The starting design was a 116-residue nanobody set against an Asp23/Gls24 family envelope stress response protein from Nocardiopsaceae, possibly a single domain of it. Structures and outcomes here were all computed, so every effect on binding reflects a model's assessment of the interface and was never measured.

Target sequence: MRGDVASEGRRIADTVSGLPDIEGLSSGSLGTVCTPVPGGRIEGVALRDDSVQVGVVVRLGRPLPEIAADVHDAVLAMVPGRRVHVSIEDVAPDPAGTVTPPVR

Starting nanobody: EVQLVESGGGQVETGGSLRLSCQASGSISSFRAMAWFRQRPGKEREFVATIIIKTDITTYGSSVKGRFTISRDNAKSTVYLQMNSLKPEDTAVYYCYALRGGEESWGQGTQVTVSS

Predicted complex (target, then binder):
């Protein structure tokens, strides 16, 4: 039995947003990766009974599977015993103060 | 099976500091992650801090960020939680968690009591 779903969702979102390869969160192309809360929703984190899904926008650099694995492990270490699913929803340009094209 | 043993708990006054240790059986250099959780009186277990072993990426719960620091010493197979600026609401049993391969492991917990 969980306590506050909104608090858990916000904590996961904040942690994932702070990871070094992550530009931000994304609810996905269908907008379904989210957690409903009073007055809105938490974008990019879907809390379900036995699982957590996170949708991320990544900065290109390291291989995407390695980034996804790091996100997976960070989230799993916050919600032990649940399944964790990571979706890389988009790749963003370098945030070096101006818009920079994505690295191919 | 990984065995985890926490130590360093105790009683301390508000504003004080404690350092918790979690010693793992075997080497932690191949672990994926280690973390600290806590269970406050009457509350569910909650996330405190994690470290991704390969990359040293660390993350913190919002109520402890800036006050607590997770770190590790591979040579001692140990993960630490440095707890500064302690408050009565930090009173809890603190549990060590480890992820190795696909296996999750928990310690038995250590009591931290912060008096007013």
């Amino acid at each position: 039995m969980r306590g506050d779903v909104a608090s858990e969702g916000r904590r996961i979102a904040d942690t994932v947003s702070g990871l070094p390869d992550i530009e931000g969160l994304s609810s996905g192309s269908l907008g379904t990766v989210c957690t409903p809360v009073p007055g809105g929703r938490i974008e990019g984190v879907a809390l379900r009974d036995d699982s957590v899904q996170v949708g991320v926008v990544v900065r290109l650099g390291r291989p995407l599977p390695e980034i996804a694995a790091d996100v997976h492990d960070a989230v799993l270490a916050m919600v032990p015993g649940r399944r964790v699913h990571v979706s890389i929803e988009d790749v963003a340009p370098d945030p070096a103060g101006t818009v920079t094209p994505p690295v191919r | 099976e990984v065995q985890l043993v926490e130590s360093g708990g105790g009683q301390v006054e508000t504003g004080g500091s404690l350092r918790l240790s979690c010693q793992a059986s075997g080497s932690i250099s191949s672990f994926r992650a280690m973390a600290w959780f806590r269970q406050r009186p009457g509350k569910e277990r909650e996330f405190v801090a994690t470290i991704i072993i390969k990359t040293d990426i660390t993350t913190y719960g919002s109520s402890v960020k800036g006050r607590f620091t997770i770190s590790r010493d591979n040579a001692k197979s140990t993960v630490y939680l440095q707890m500064n600026s302690l408050k009565p609401e930090d009173t809890a049993v603190y549990y060590c968690y480890a992820l190795r391969g696909g296996e999750e492991s928990w310690g038995q917990g250590t009591q931290v009591t912060v008096s007013s």

Residues are numbered sequentially along each chain, not by an antibody scheme. The nanobody lay across a target helix that includes D73, A74, L76, A77 and M78, and reached P80 in the following loop. Its R32 in CDR1 formed a salt bridge with D73, while framework residues F37, F47 and W106 covered the stretch from A77 to P80. From CDR2, I52 touched D73 and A74, I57 met P20, and T59 rested on T15 in a second target helix. CDR3 contributed Y97, L99 and E104 between D73 and G81.

## Trial 1: position 32

R32->L scored far below the starting design. The binder's arginine had lain against the target's D73 and paired with its charge, which leucine cannot do. The variant had no reliable pose, so whether leucine offered anything in return could not be seen.

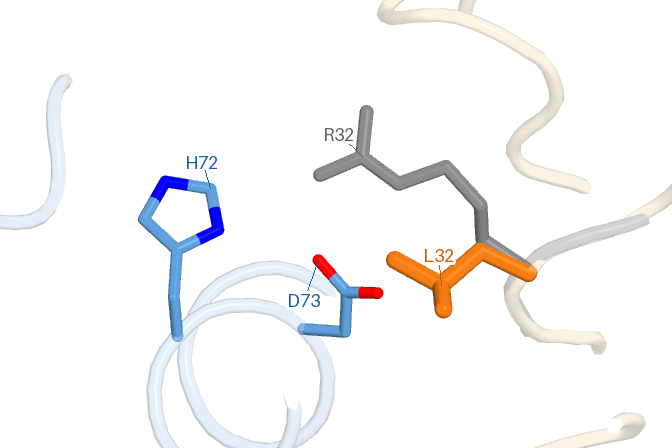
R32->L laid onto the earlier pose near target H72 and D73, with the old side chain gray, the new one orange and target residues blue. Here and below, any dashes link polar atoms that lie close in one sampled model; the text follows the consensus of the predictions, so the two can differ.

## Trial 2: positions 33, 50 and 99

A33->G + T50->N + L99->I brought a large predicted loss. The binder's A33 and T50 had only grazed the target around A77, while L99 rested on D73 and L76. Glycine adds backbone flexibility and isoleucine branches closer to the backbone than leucine, but without a dependable pose no one swap could be blamed.

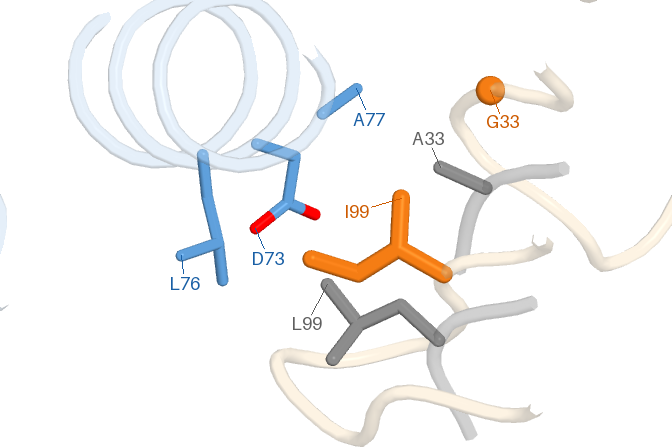
L99->I and A33->G near target D73, L76 and A77.

## Trial 3: position 104

With E104->K, the modelled interaction got much weaker. This CDR3 glutamate had leaned on the target's P80 and hydrogen-bonded to the backbone of G81. Lysine cannot accept a hydrogen bond as a carboxylate does, which may be why no convincing complex emerged.

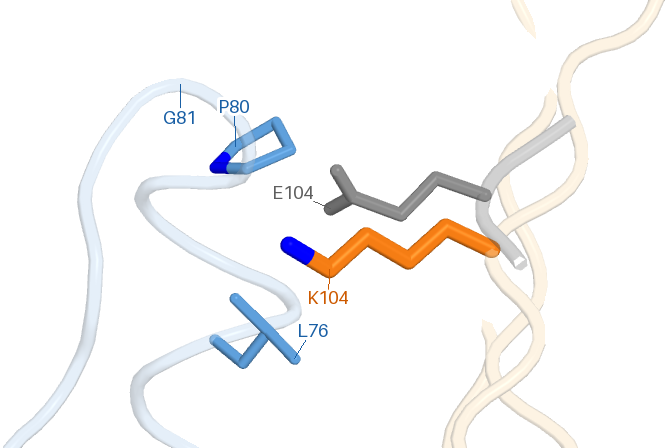
E104->K beside target L76, P80 and G81.

## Trial 4: position 35

A35->V fell far below the starting design. The binder's alanine had just brushed the target's A77, and the valine variant could not be placed with confidence. There may be little room for a larger side chain here, although so faint a contact does not establish that.

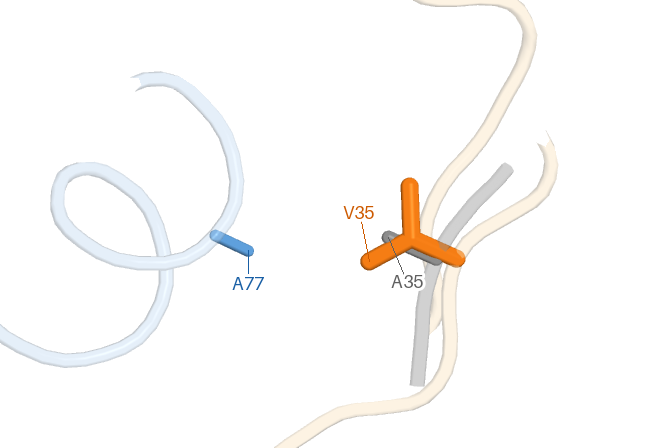
A35->V facing target A77.

## Trial 5: positions 35, 52 and 57

For A35->R + I52->K + I57->Y, the result was a large predicted loss. The binder's A35 had been near the target's A77, I52 on D73 and A74, and I57 on P20. Long, charged side chains may suit that alanine-rich patch poorly, but the pose was uncertain and the swaps could not be separated.

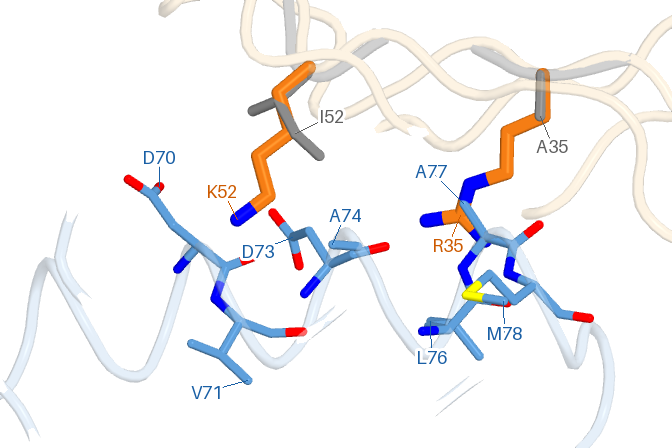
I52->K and A35->R laid onto the earlier pose, with target D70, D73, A74, A77 and their neighbors.

## Trial 6: position 59

T59->N made the modelled interaction stronger. Threonine had simply rested against the target's T15. Asparagine hydrogen-bonded to T15 and to the backbone of R11, and packed against R11 as well. Its amide can both donate and accept hydrogen bonds, which plausibly suits this polar part of the helix.

Other contacts shifted too. The binder's R32 gained a salt bridge to D70, T55 reached P20 and I57 met G18, while F37 lost A77 and M78, and I52 lost D73. This design became the running best.

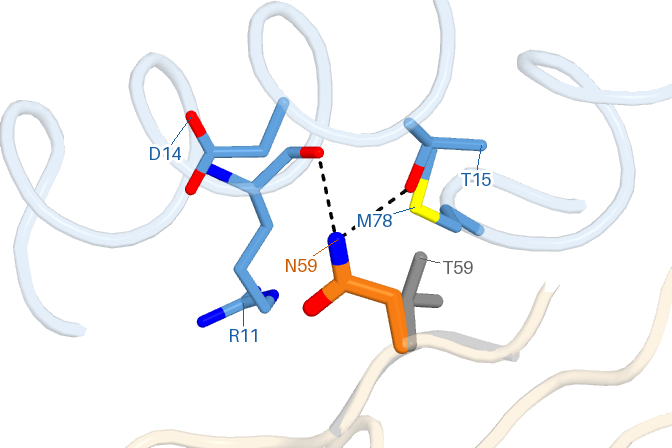
T59->N, with the old binder laid onto the new pose, near target R11, D14, T15 and M78.

## Trial 7: position 32

R32->L, now in the N59 background, scored far below the running best. Arginine had been pairing with both D70 and D73 on the target. Leucine removed that charge pairing, and the model again found no trustworthy arrangement.

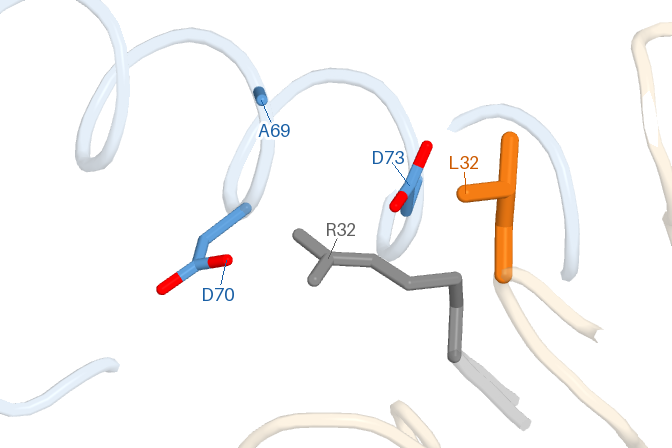
R32->L near target A69, D70 and D73.

## Trial 8: position 99

L99->W weakened the modelled interaction sharply. The binder's leucine had fitted against the target's D73 and L76. A rigid indole may be too bulky so close to the helix, though no reliable pose was available to show a clash.

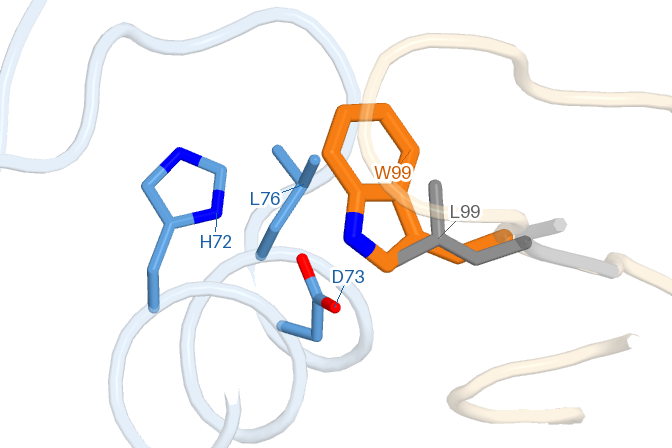
L99->W laid onto the earlier pose beside target H72, D73 and L76.

## Trial 9: position 32

A large predicted loss followed R32->W. Like leucine, tryptophan could not keep the salt bridges to the target's D70 and D73, and its placement was unresolved. In this background, a broad aromatic surface apparently did not make up for the charge.

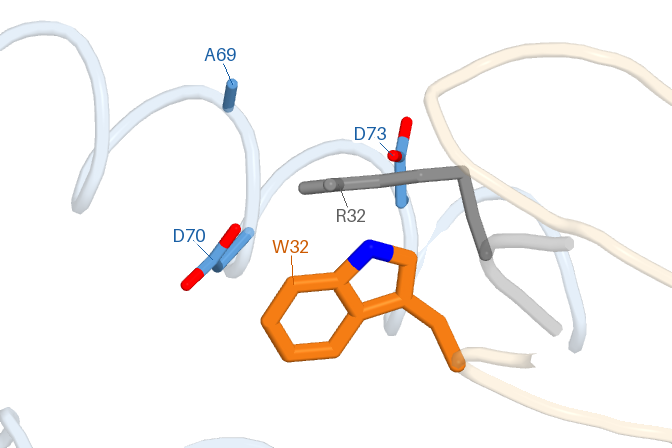
R32->W near target A69, D70 and D73.

## Trial 10: positions 32, 55 and 99

R32->L + T55->S + L99->V scored above the running best. The binder's L32 gave up the salt bridges and lay against the target's D70, D73 and A74. S55 only skimmed L19 and P20, where threonine had packed on P20, and V99 kept D73 but let go of L76. Elsewhere, the backbone of G101 gained a hydrogen bond to D73, I52 reached L19, and F37 recovered M78.

R32->L alone had twice brought a large predicted loss, so its effect depended on one or both of its companions. Perhaps the smaller valine let CDR3 settle closer and supply D73 with a different polar partner, but no variant tested that separately. All three swaps were carried forward.

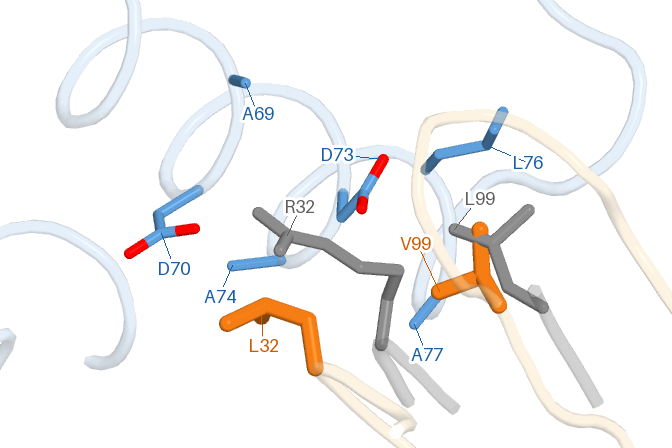
R32->L and L99->V along the target helix at D70, D73, A74, L76 and A77.

## Trial 11: position 59

With N59->Y, the modelled interaction became far weaker. Tyrosine still touched the target's R11, and it packed against and hydrogen-bonded to D14, but the bonds to T15 and the R11 backbone were gone. The binder's F37 also lost M78, while V99 gained L76. The particular bonds asparagine made seem to have mattered more than simply having a hydrogen bond here.

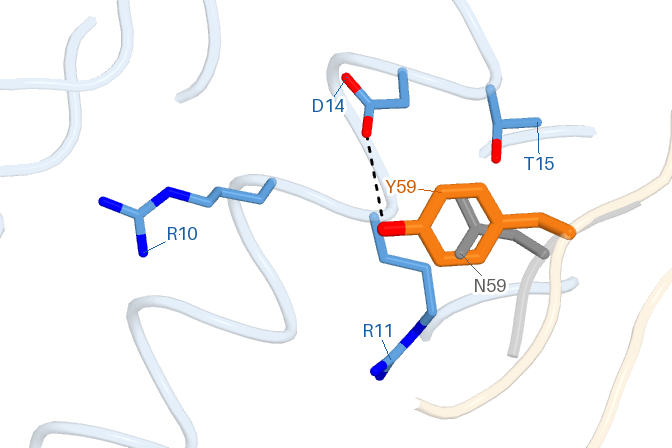
N59->Y beside target R10, R11, D14 and T15.

## Trial 12: positions 59, 99 and 101

N59->T + V99->Y + G101->A landed far below the running best, with no credible pose. The swaps removed the amide that bonded to the target's R11 and T15, put a large ring where valine met D73, and added a methyl to a glycine whose backbone bonded to D73. Any of these could have contributed.

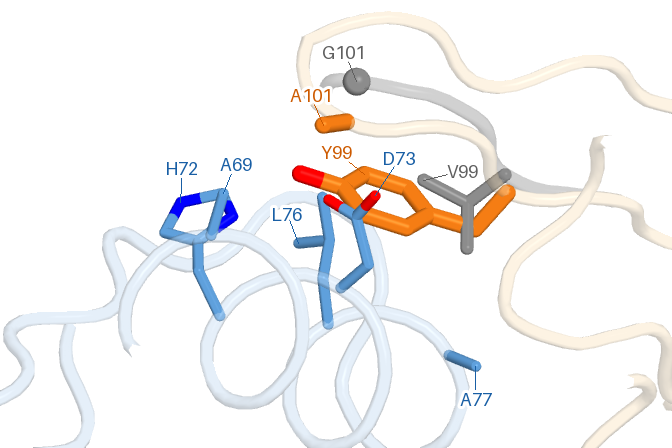
V99->Y and G101->A laid onto the earlier pose near target H72, D73, L76 and A77.

## Trial 13: position 97

Y97->P produced a large predicted loss. The binder's tyrosine had covered the target's A77 and P80, whereas proline kept no consistent contact. V99 picked up L76 and A77, evidently without compensating. Proline also lacks a backbone NH and may have disturbed the strand leading into CDR3.

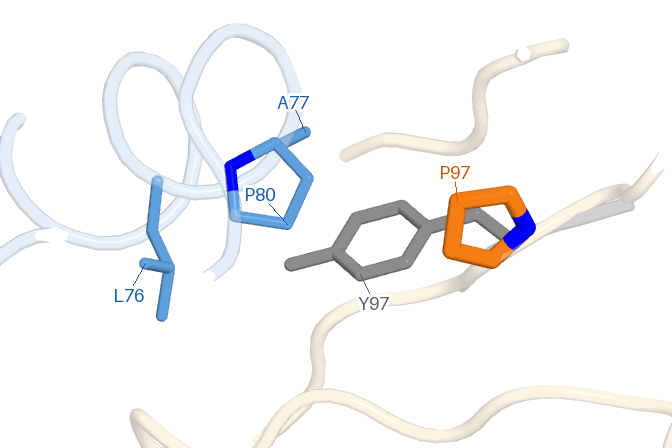
Y97->P near target L76, A77 and P80.

## Trial 14: position 59

N59->D left the modelled interaction much weaker. Aspartate still touched the target's R11 and bonded to T15, but it lost the bond to the R11 backbone and brought a negative charge close to D14. Because the side chains are nearly the same shape, the missing donor and the charge repulsion are the likely causes.

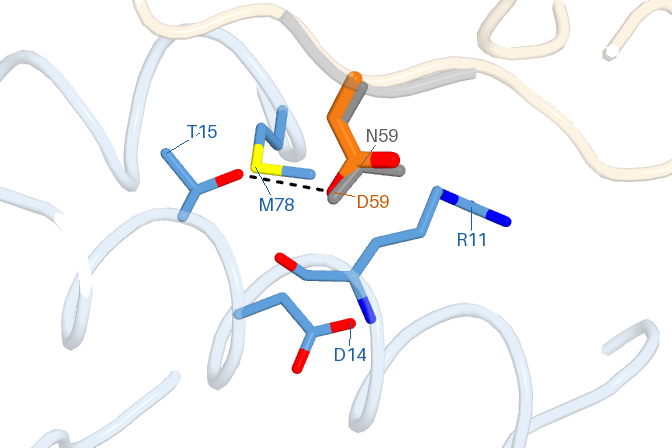
N59->D among target R11, D14, T15 and M78.

## Trial 15: positions 32, 52 and 55

L32->I + I52->L + S55->T scored below the running best. The binder's I32 touched only D73, losing the target's D70 and A74. L52 kept the contacts with T15, L19 and A74, and T55 rested on P20 again. Meanwhile, M78 lost F37 and gained N59 as a neighbor. Reduced coverage at position 32 is a reasonable suspect, though it was not isolated.

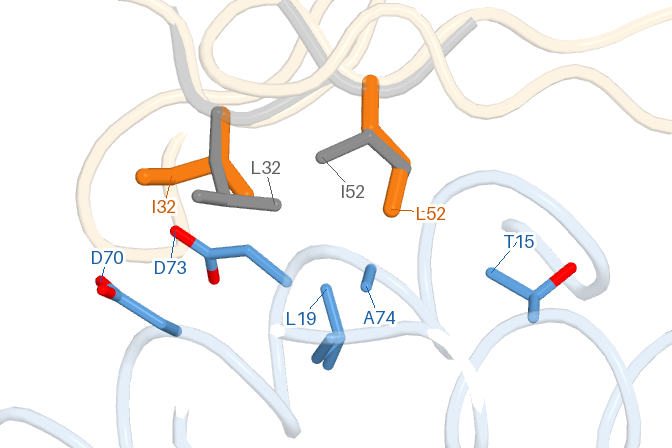
I52->L and L32->I near target T15, L19, D70, D73 and A74.

## Trial 16: position 102

G102->N gave a large predicted loss and no settled pose. Like its neighbor G101, this CDR3 glycine had hydrogen-bonded to the target's D73 through its backbone. Glycine permits tight turns and close approach, and a side chain may have interfered with either.

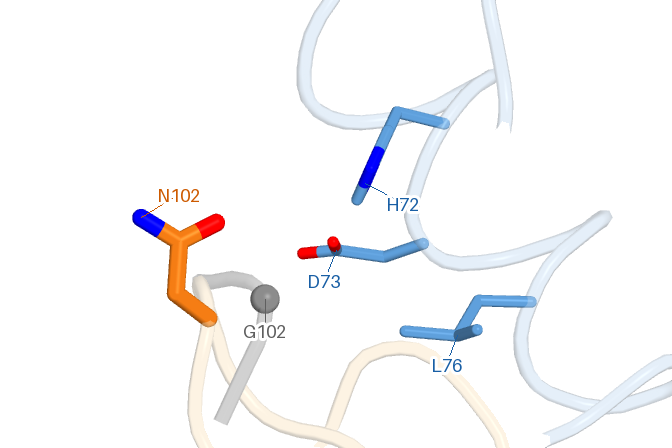
G102->N beside target H72, D73 and L76.

## Trial 17: position 97

Y97->L brought a predicted gain. Leucine kept tyrosine's contacts with the target's A77 and P80, and the binder's V99 now reached L76 and A77. V99 had done the same in the proline variant, but there position 97 lost its own contacts. A compact hydrophobic side chain seems to leave room for V99 while still covering the patch. The swap joined the running best.

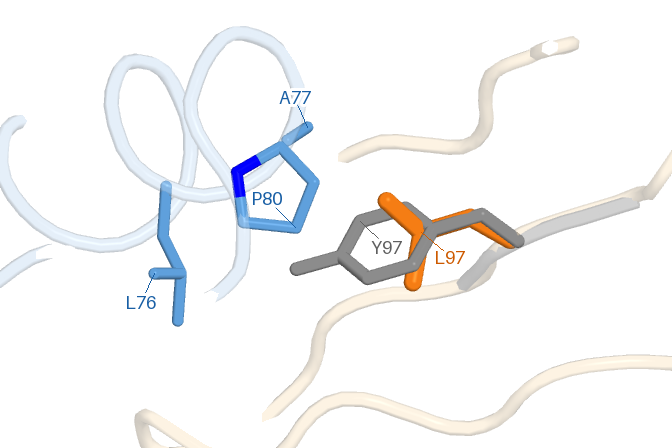
Y97->L near target L76, A77 and P80.

## Trial 18: position 50

T50->Y scored far below the running best. The binder's threonine had rested on the target's M78. Tyrosine kept that contact and also packed against and hydrogen-bonded to T15, but F47 lost M78 and N59 lost its bond to the R11 backbone. The ring probably made its new contacts by displacing more useful ones.

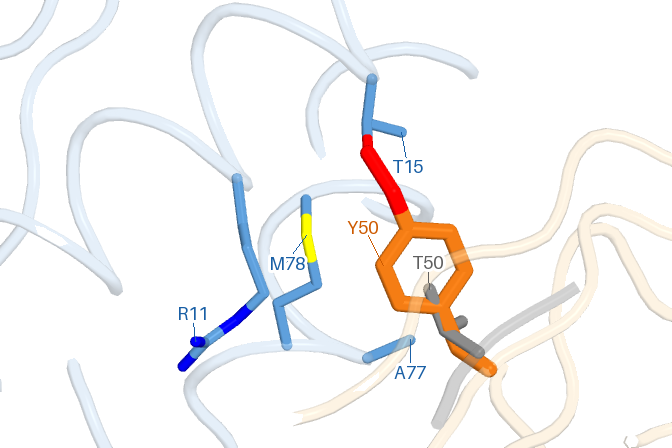
T50->Y among target R11, T15, A77 and M78.

## The final design

The best design overall came from trial 17 and carried R32->L + T55->S + T59->N + Y97->L + L99->V. It scored far above the start, with a confidently predicted interface.

Final nanobody: EVQLVESGGGQVETGGSLRLSCQASGSISSFLAMAWFRQRPGKEREFVATIIIKSDITNYGSSVKGRFTISRDNAKSTVYLQMNSLKPEDTAVYYCLAVRGGEESWGQGTQVTVSS

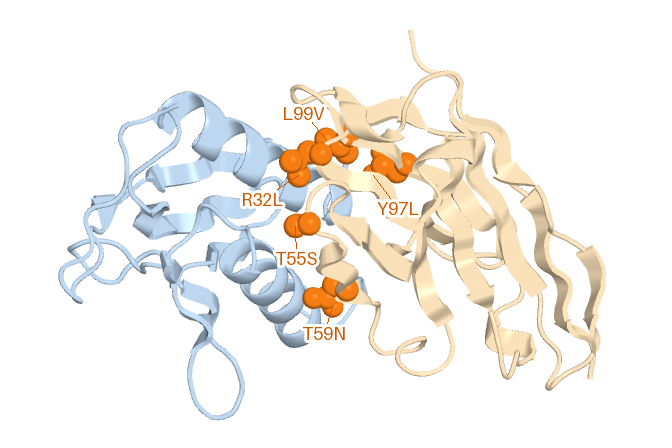
The whole final complex, with the target pale blue, the binder pale orange and side chains that differ from the start as orange spheres.

## What this target wants

The predictions favor close hydrophobic coverage of the target's L76, A77, M78 and P80. Binder L97 and V99 supplied it, along with framework F37, F47 and W106 and a small T50. I52 and I57 extended the coverage to T15 and L19.

Around that patch, they favor precisely placed polar groups: a neutral amide at binder position 59 for T15 and the R11 backbone, glycines at 101 and 102 whose backbones meet D73, and E104 for the G81 backbone. Framework E44 also paired with the target's R2 in the final model. At binder position 32, arginine was preferred while T55 and L99 were present, and leucine came out ahead only together with S55 and V99.

The predictions argue against large aromatics at binder positions 50, 59 and 99, a negative charge near the target's D14, proline at 97, lysine at 104, and enlarging A35 or G102. A new contact was a poor trade when it cost the existing hydrogen bonds to the helix bearing R11 and T15.